# Side-chain swaps in a minibinder against a Paracoccus response regulator

The target is a response regulator from Paracoccus.

Target sequence: MFSPLQQQDVRLPHKTALVDAGHCPCILIVEDEPIIAIDLRIIFHEHGYDVLGPATSVDMALRLLNRARPDVAVLDANLRGQTIAPVAERLQSLQIPFFLSSAYEAAQLQTVKVLANVENVQKPIEESRLLAAARRALGST

Starting binder sequence: SIALMRKTERLYAQVLVLWAEREDVKRRGGNPEEMRSVERRLKARSHQFRKSLREGRAEAARAAQQ

Modelled complex:
Amino acid sequence: MFSPLQQQDVRLPHKTALVDAGHCPCILIVEDEPIIAIDLRIIFHEHGYDVLGPATSVDMALRLLNRARPDVAVLDANLRGQTIAPVAERLQSLQIPFFLSSAYEAAQLQTVKVLANVENVQKPIEESRLLAAARRALGST
Amino acid sequence: SIALMRKTERLYAQVLVLWAEREDVKRRGGNPEEMRSVERRLKARSHQFRKSLREGRAEAARAAQQ
């Protein structure tokens, strides 16, 4: 007898079930340029995300990850004076999917192991590509 | 241009103020009308900010090709 209260298939490759079930996905934004950071915050807020951050530094991003668990993260690989690798490694260890928003070409990103196969939405920010990248990352669980 | 850059910075400051107001309404449990009002103003100002930002980026891209 199938129980109507049982929920199945929450592990779908497309994580639309989280959004469809009324859950607002939470995105961590790591970006040190203030105007870009608020642009990203606006984009994601208007598309139904709660925003963690924006974090302007590696240290702030790591502190936020100690206190909250986002569903996905967007990382700027061009964080001034800092390598983003520690944040990417922390997200990987927490099994939180992430993608990049950077001015770098794919070849430049391949020189950092933790970033080599991570999707990059190249700046300048293109809203539809950014949102699609977030949806793809969420779908990977 | 300097004028467009200053416009974008003014709009940025206004969006920050509205974000702070939104968080305050959320924190103190403001009524639905209060939340709707701040969200509407935030949406309108955010649109102006993003338009100004796009114009500035287009201007900078043209200058770099000169």

All structures and outcomes here are computed, so each verdict describes the quality of a predicted interface that no experiment has tested.

Mutant 1. The swap R50S, in the binder's second helix, comes out behind in the prediction. Arginine forms salt bridges with target D39 and E127 and rests against target I42 and I43. Serine has neither the charge nor the reach for this role, which may explain why the mutant cannot be placed reliably on the target.

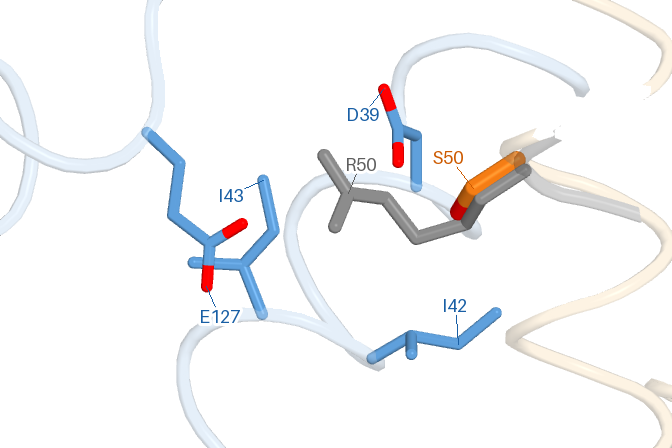
R50S is laid onto the earlier design's pose, with the old side chain gray, the new one orange, and target D39, I42, I43 and E127 blue. Only one of the repeated predictions is pictured each time, with dashes for its possible hydrogen bonds; the text counts only contacts that most of the models share.

Mutant 2. In the first helix, E23D is predicted to stabilize the complex greatly. Glutamate only grazes target R41, whereas aspartate, one methylene shorter, forms a salt bridge with it. Binder K26 also gains a bridge to target D50, although binder R22 now lies near the like charge of target R41. Since the swap conserves charge, the benefit probably comes from geometry. This mutant becomes the parent sequence.

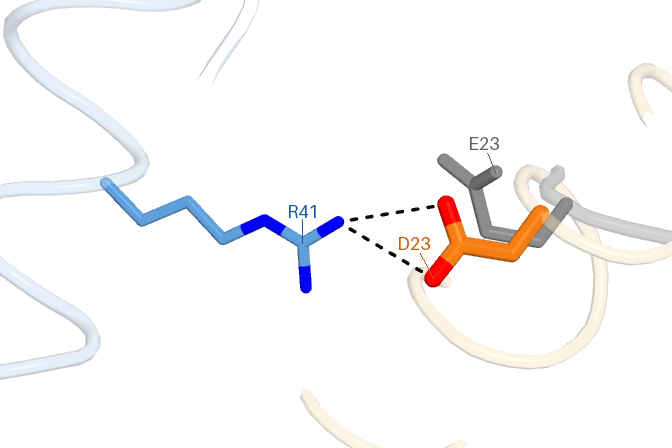
E23D is shown beside target R41.

Mutant 3. The loop swap N31S leaves the prediction about level with the parent sequence. Neither asparagine nor serine keeps a lasting contact with the target. Binder V15 picks up a contact with target I38, to no evident benefit, and the swap is dropped.

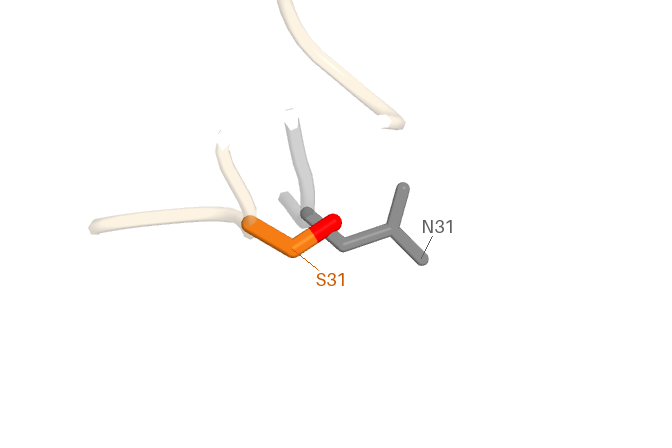
N31S appears with no target residue near enough to draw.

Mutant 4. E55Q, in the second helix, makes essentially no difference to the prediction. The swap removes a negative charge, but neither side chain engages the target steadily, so that charge seems to matter little. The parent sequence keeps E55.

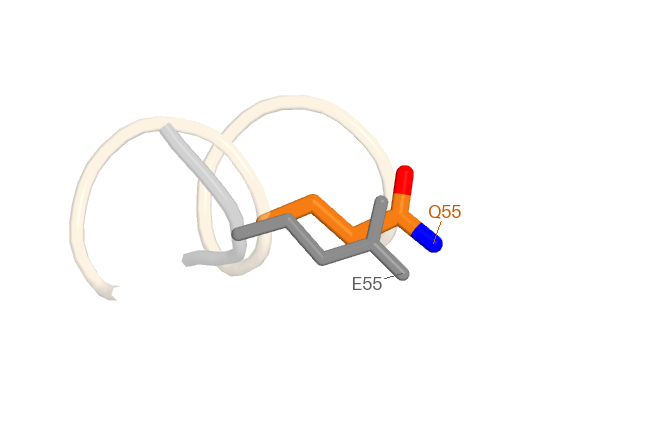
E55Q is shown with no target residue in drawing range.

Mutant 5. With S46Y, the binder falls far behind in the prediction. The small serine on the second helix sits against target I42, while the tyrosine mutant finds no dependable binding position. A likely reading is that the two proteins approach too closely here to admit an aromatic ring.

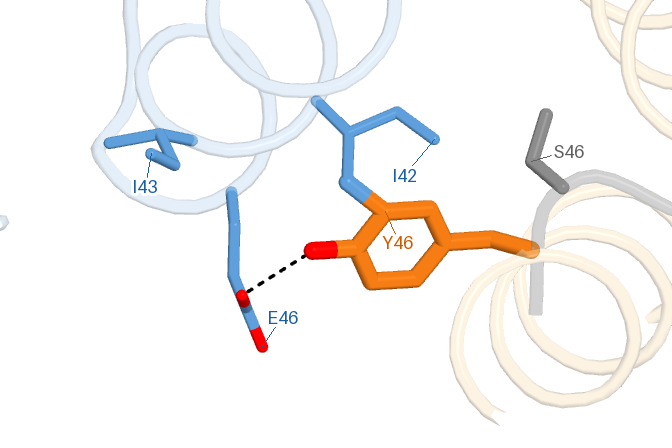
S46Y is shown with target I42, I43 and E46.

Mutant 6. F49Y is predicted to destabilize the complex severely. From the second helix, phenylalanine lies among target I35, I38, D39 and I42, a largely hydrophobic patch. Tyrosine makes a hydrogen bond to the backbone of target I35 but retains only the packing against I42. Accommodating the hydroxyl apparently costs more in fit than the new bond returns.

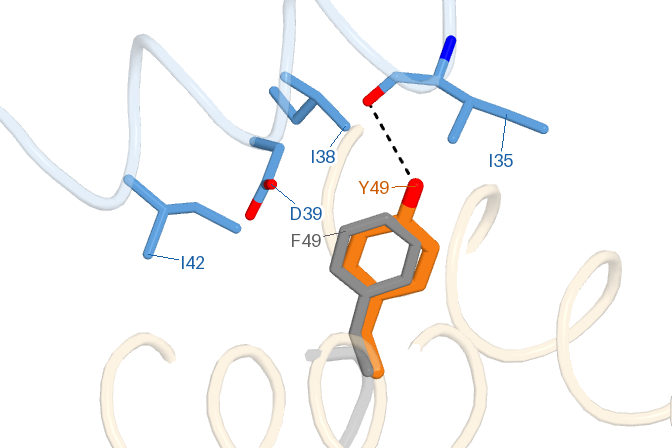
F49Y appears among target I35, I38, D39 and I42.

Mutant 7. The first-helix swap R22S comes out behind the parent sequence in the prediction. Removing a positive charge near target R41 might be expected to help, but serine makes no stable contact, and the bridge from binder K26 to target D50 disappears. Arginine may support that neighboring pair indirectly, perhaps because it favors a helix more than serine does.

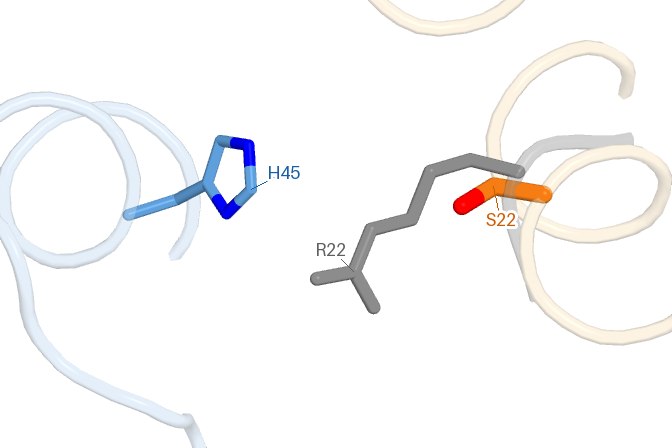
R22S is shown near target H45.

Mutant 8. A large predicted destabilization follows from E39H, in the binder's second helix. Glutamate forms a hydrogen bond with target H45, which the replacement histidine merely brushes. A flexible carboxylate seems a much better partner for this imidazole than a second ring is.

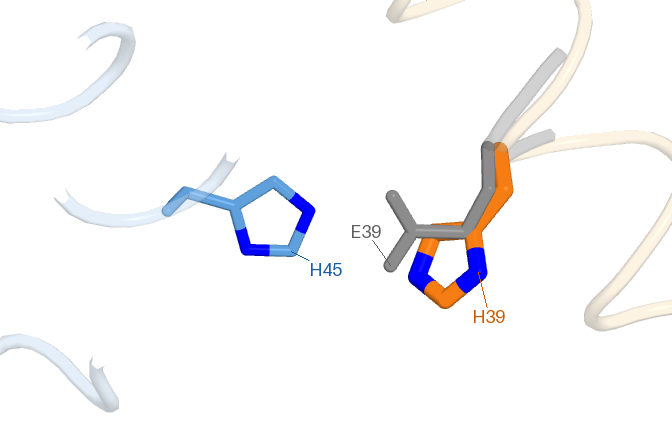
E39H is drawn alongside target H45.

Mutant 9. R50I puts the binder far behind in the prediction. Isoleucine could in principle suit target I42 and I43, but it cannot replace arginine's salt bridges to target D39 and E127, and the modelled placement becomes uncertain. Hydrophobic character alone appears insufficient here.

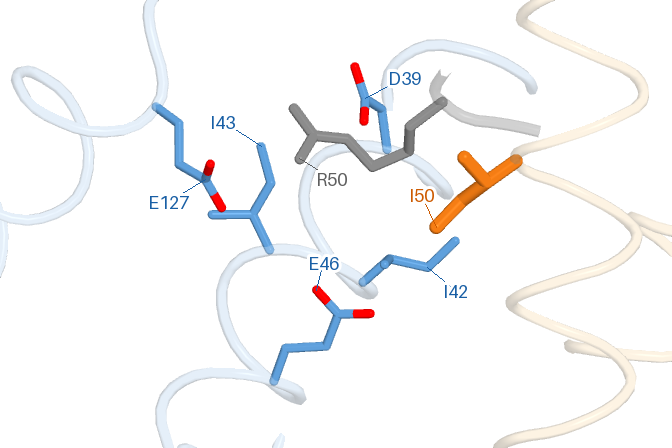
R50I is shown with target D39, I42, I43, E46 and E127.

Mutant 10. On the second helix, L42F is predicted to destabilize the complex sharply. Leucine has only a glancing contact with target H45, yet with phenylalanine no trustworthy arrangement of the complex emerges. So slight a contact does not explain the loss, though the ring might crowd its neighbors.

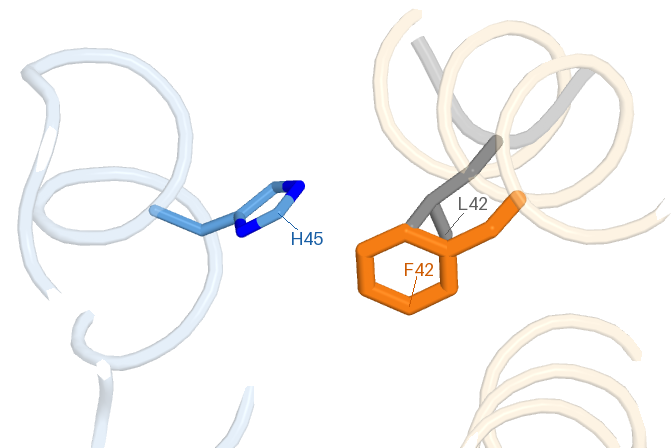
L42F appears next to target H45.

Mutant 11. W19Y, in the first helix, finishes roughly even with the parent sequence in the prediction. Tryptophan lies against target I38, R41 and H45, and tyrosine keeps these partners while adding target I42. Binder V15 also meets target I38, and binder R22 meets target H45. Either aromatic ring seems to serve, and the extra contacts bring no clear gain, so W19 stays.

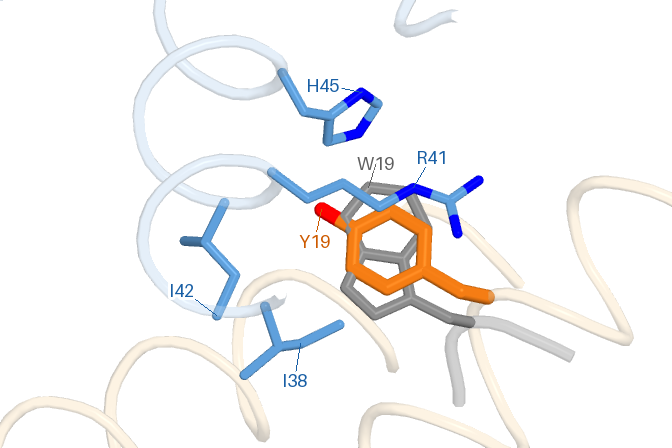
W19Y is shown with target I38, R41, I42 and H45.

Mutant 12. The prediction places D23Y behind the parent sequence. Tyrosine gives up the salt bridge to target R41 and finds no steady partner, while binder K26 loses its bridge to target D50. Binder V15 gains a contact with target I38 and binder R22 is no longer close to target R41, but these changes apparently cannot make up for the lost charge pairs.

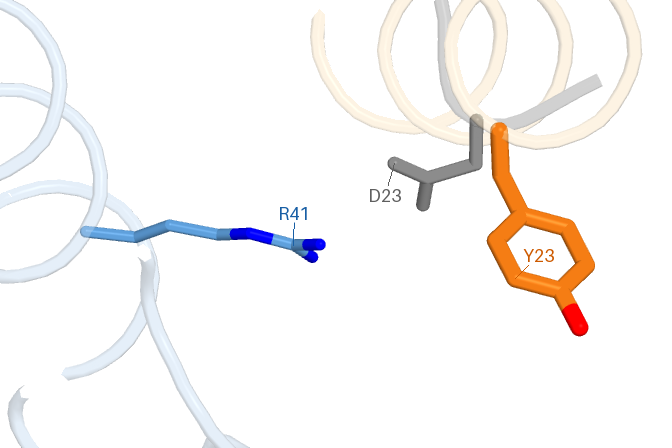
D23Y is drawn with target R41.

Mutant 13. R22T comes out far behind in the prediction. Like serine, threonine removes the like charge near target R41 but holds no target contact, and the bridge from binder K26 to target D50 is again lost. New packing of binder L16 on target I38 does not rescue it. Threonine's branched side chain suits helices poorly, which may account for the heavier penalty.

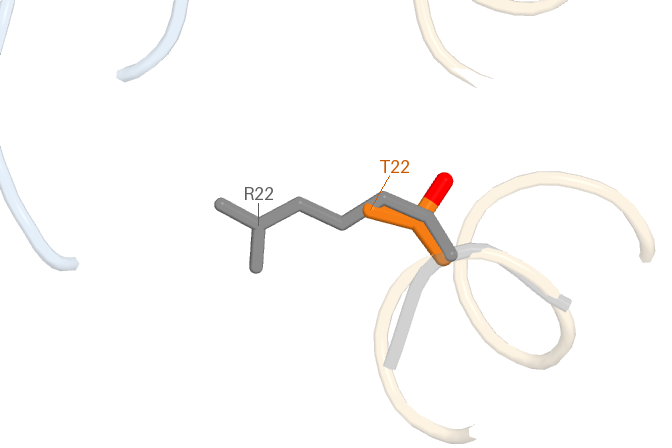
R22T is shown with the old binder laid onto the new pose and no target residue close enough to draw.

Mutant 14. D23H is predicted to be strongly destabilizing. Histidine makes no persistent contact where aspartate pairs with target R41. Binder K26 parts from target D50 and binder W19 from target I38, while binder R22 leaves the vicinity of target R41. Together with the glutamate and tyrosine results, this suggests that the position needs both a negative charge and a short reach.

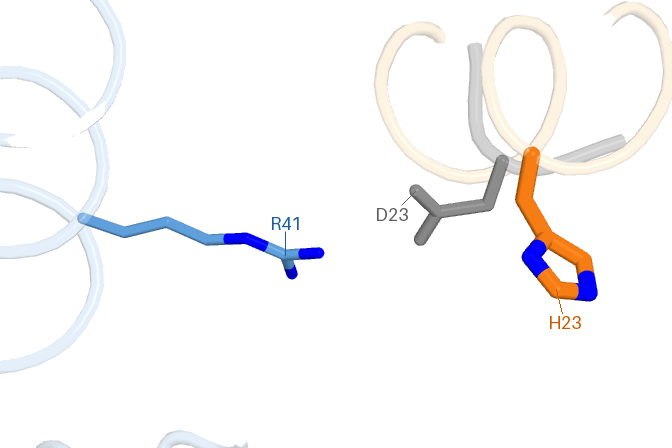
D23H appears beside target R41.

Mutant 15. With F49D, the binder drops far behind in the prediction. The ring that covers target I35, I38, D39 and I42 is gone, and the mutant has no well-defined position on the target. Aspartate would bring a negative charge among isoleucines and close to target D39, both probably unfavorable.

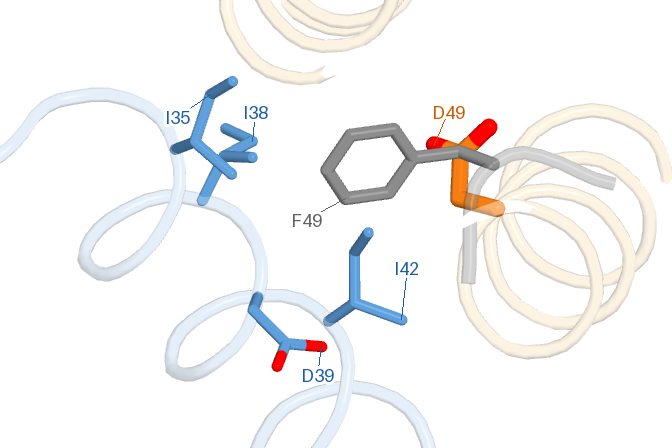
F49D is laid onto the earlier design's pose, with target I35, I38, D39 and I42.

Mutant 16. R50W destabilizes the predicted complex by a wide margin. Tryptophan offers bulk but no positive charge for target D39 and E127, and no convincing bound arrangement results. Small, aliphatic and aromatic replacements all fare worse than arginine, which points to its salt bridges as the feature they lack.

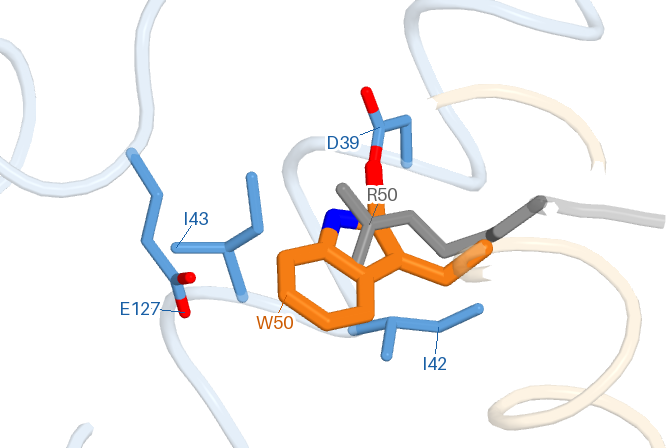
R50W is shown with target D39, I42, I43 and E127.

Mutant 17. Y12G, in the first helix, comes out ahead in the prediction. Tyrosine rests on target P34, I35 and I38, whereas glycine scarcely reaches I38. Binder T8 now packs against target I35, and binder V15 against target I38 and I42. Binder W19 loses its contact with target I38, and binder R22 no longer sits close to target R41. Removing the ring may let the helix settle more favorably on the isoleucine patch. The swap is kept.

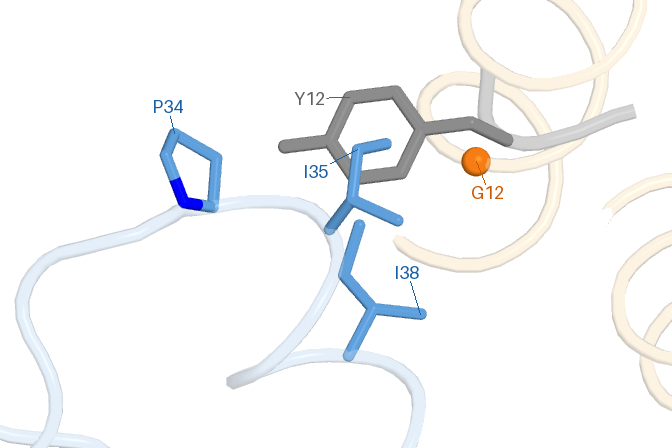
Y12G is drawn with target P34, I35 and I38.

The best design overall carries Y12G and E23D and comes out far ahead of the starting binder, with a confidently predicted interface.

Final binder sequence: SIALMRKTERLGAQVLVLWAERDDVKRRGGNPEEMRSVERRLKARSHQFRKSLREGRAEAARAAQQ

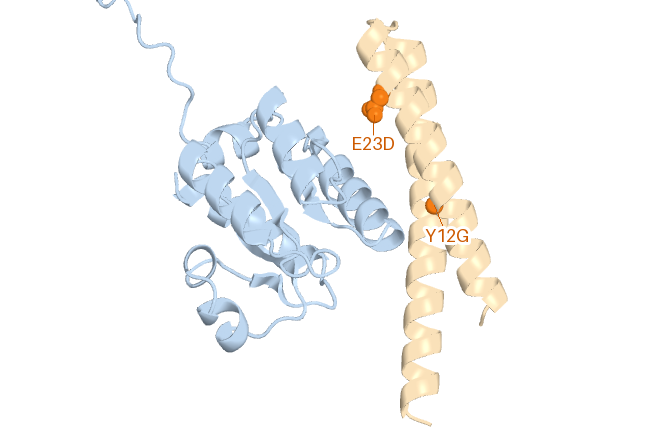
The whole final complex is shown with the target pale blue, the binder pale orange, and the side chains that differ from the start as orange spheres.

For this target, the predictions favor a binder that covers the hydrophobic patch of I35, I38, I42 and I43 and pairs with the charges around it. On the binder's second helix, that means a nonpolar ring at F49, a small side chain at S46, and a long, positive one at R50 to reach target D39 and E127. Binder E39 supplies a hydrogen bond to target H45. Binder L53 packs against target I35 and D39, and binder R57 bridges to D39, although no swap tests these two positions.

On the binder's first helix, the predictions favor a short acid at D23 for target R41, along with the bridge from binder K26 to target D50. Position 19 accepts tryptophan or tyrosine, and glycine is preferred to tyrosine at position 12, with binder T8, V15 and L16 lying against the target's isoleucines. The binder changes they disfavor are aromatic bulk at positions 42 and 46, a hydroxyl or acid at 49, uncharged replacements at 50, histidine at 39, tyrosine or histidine at 23, and serine or threonine at 22.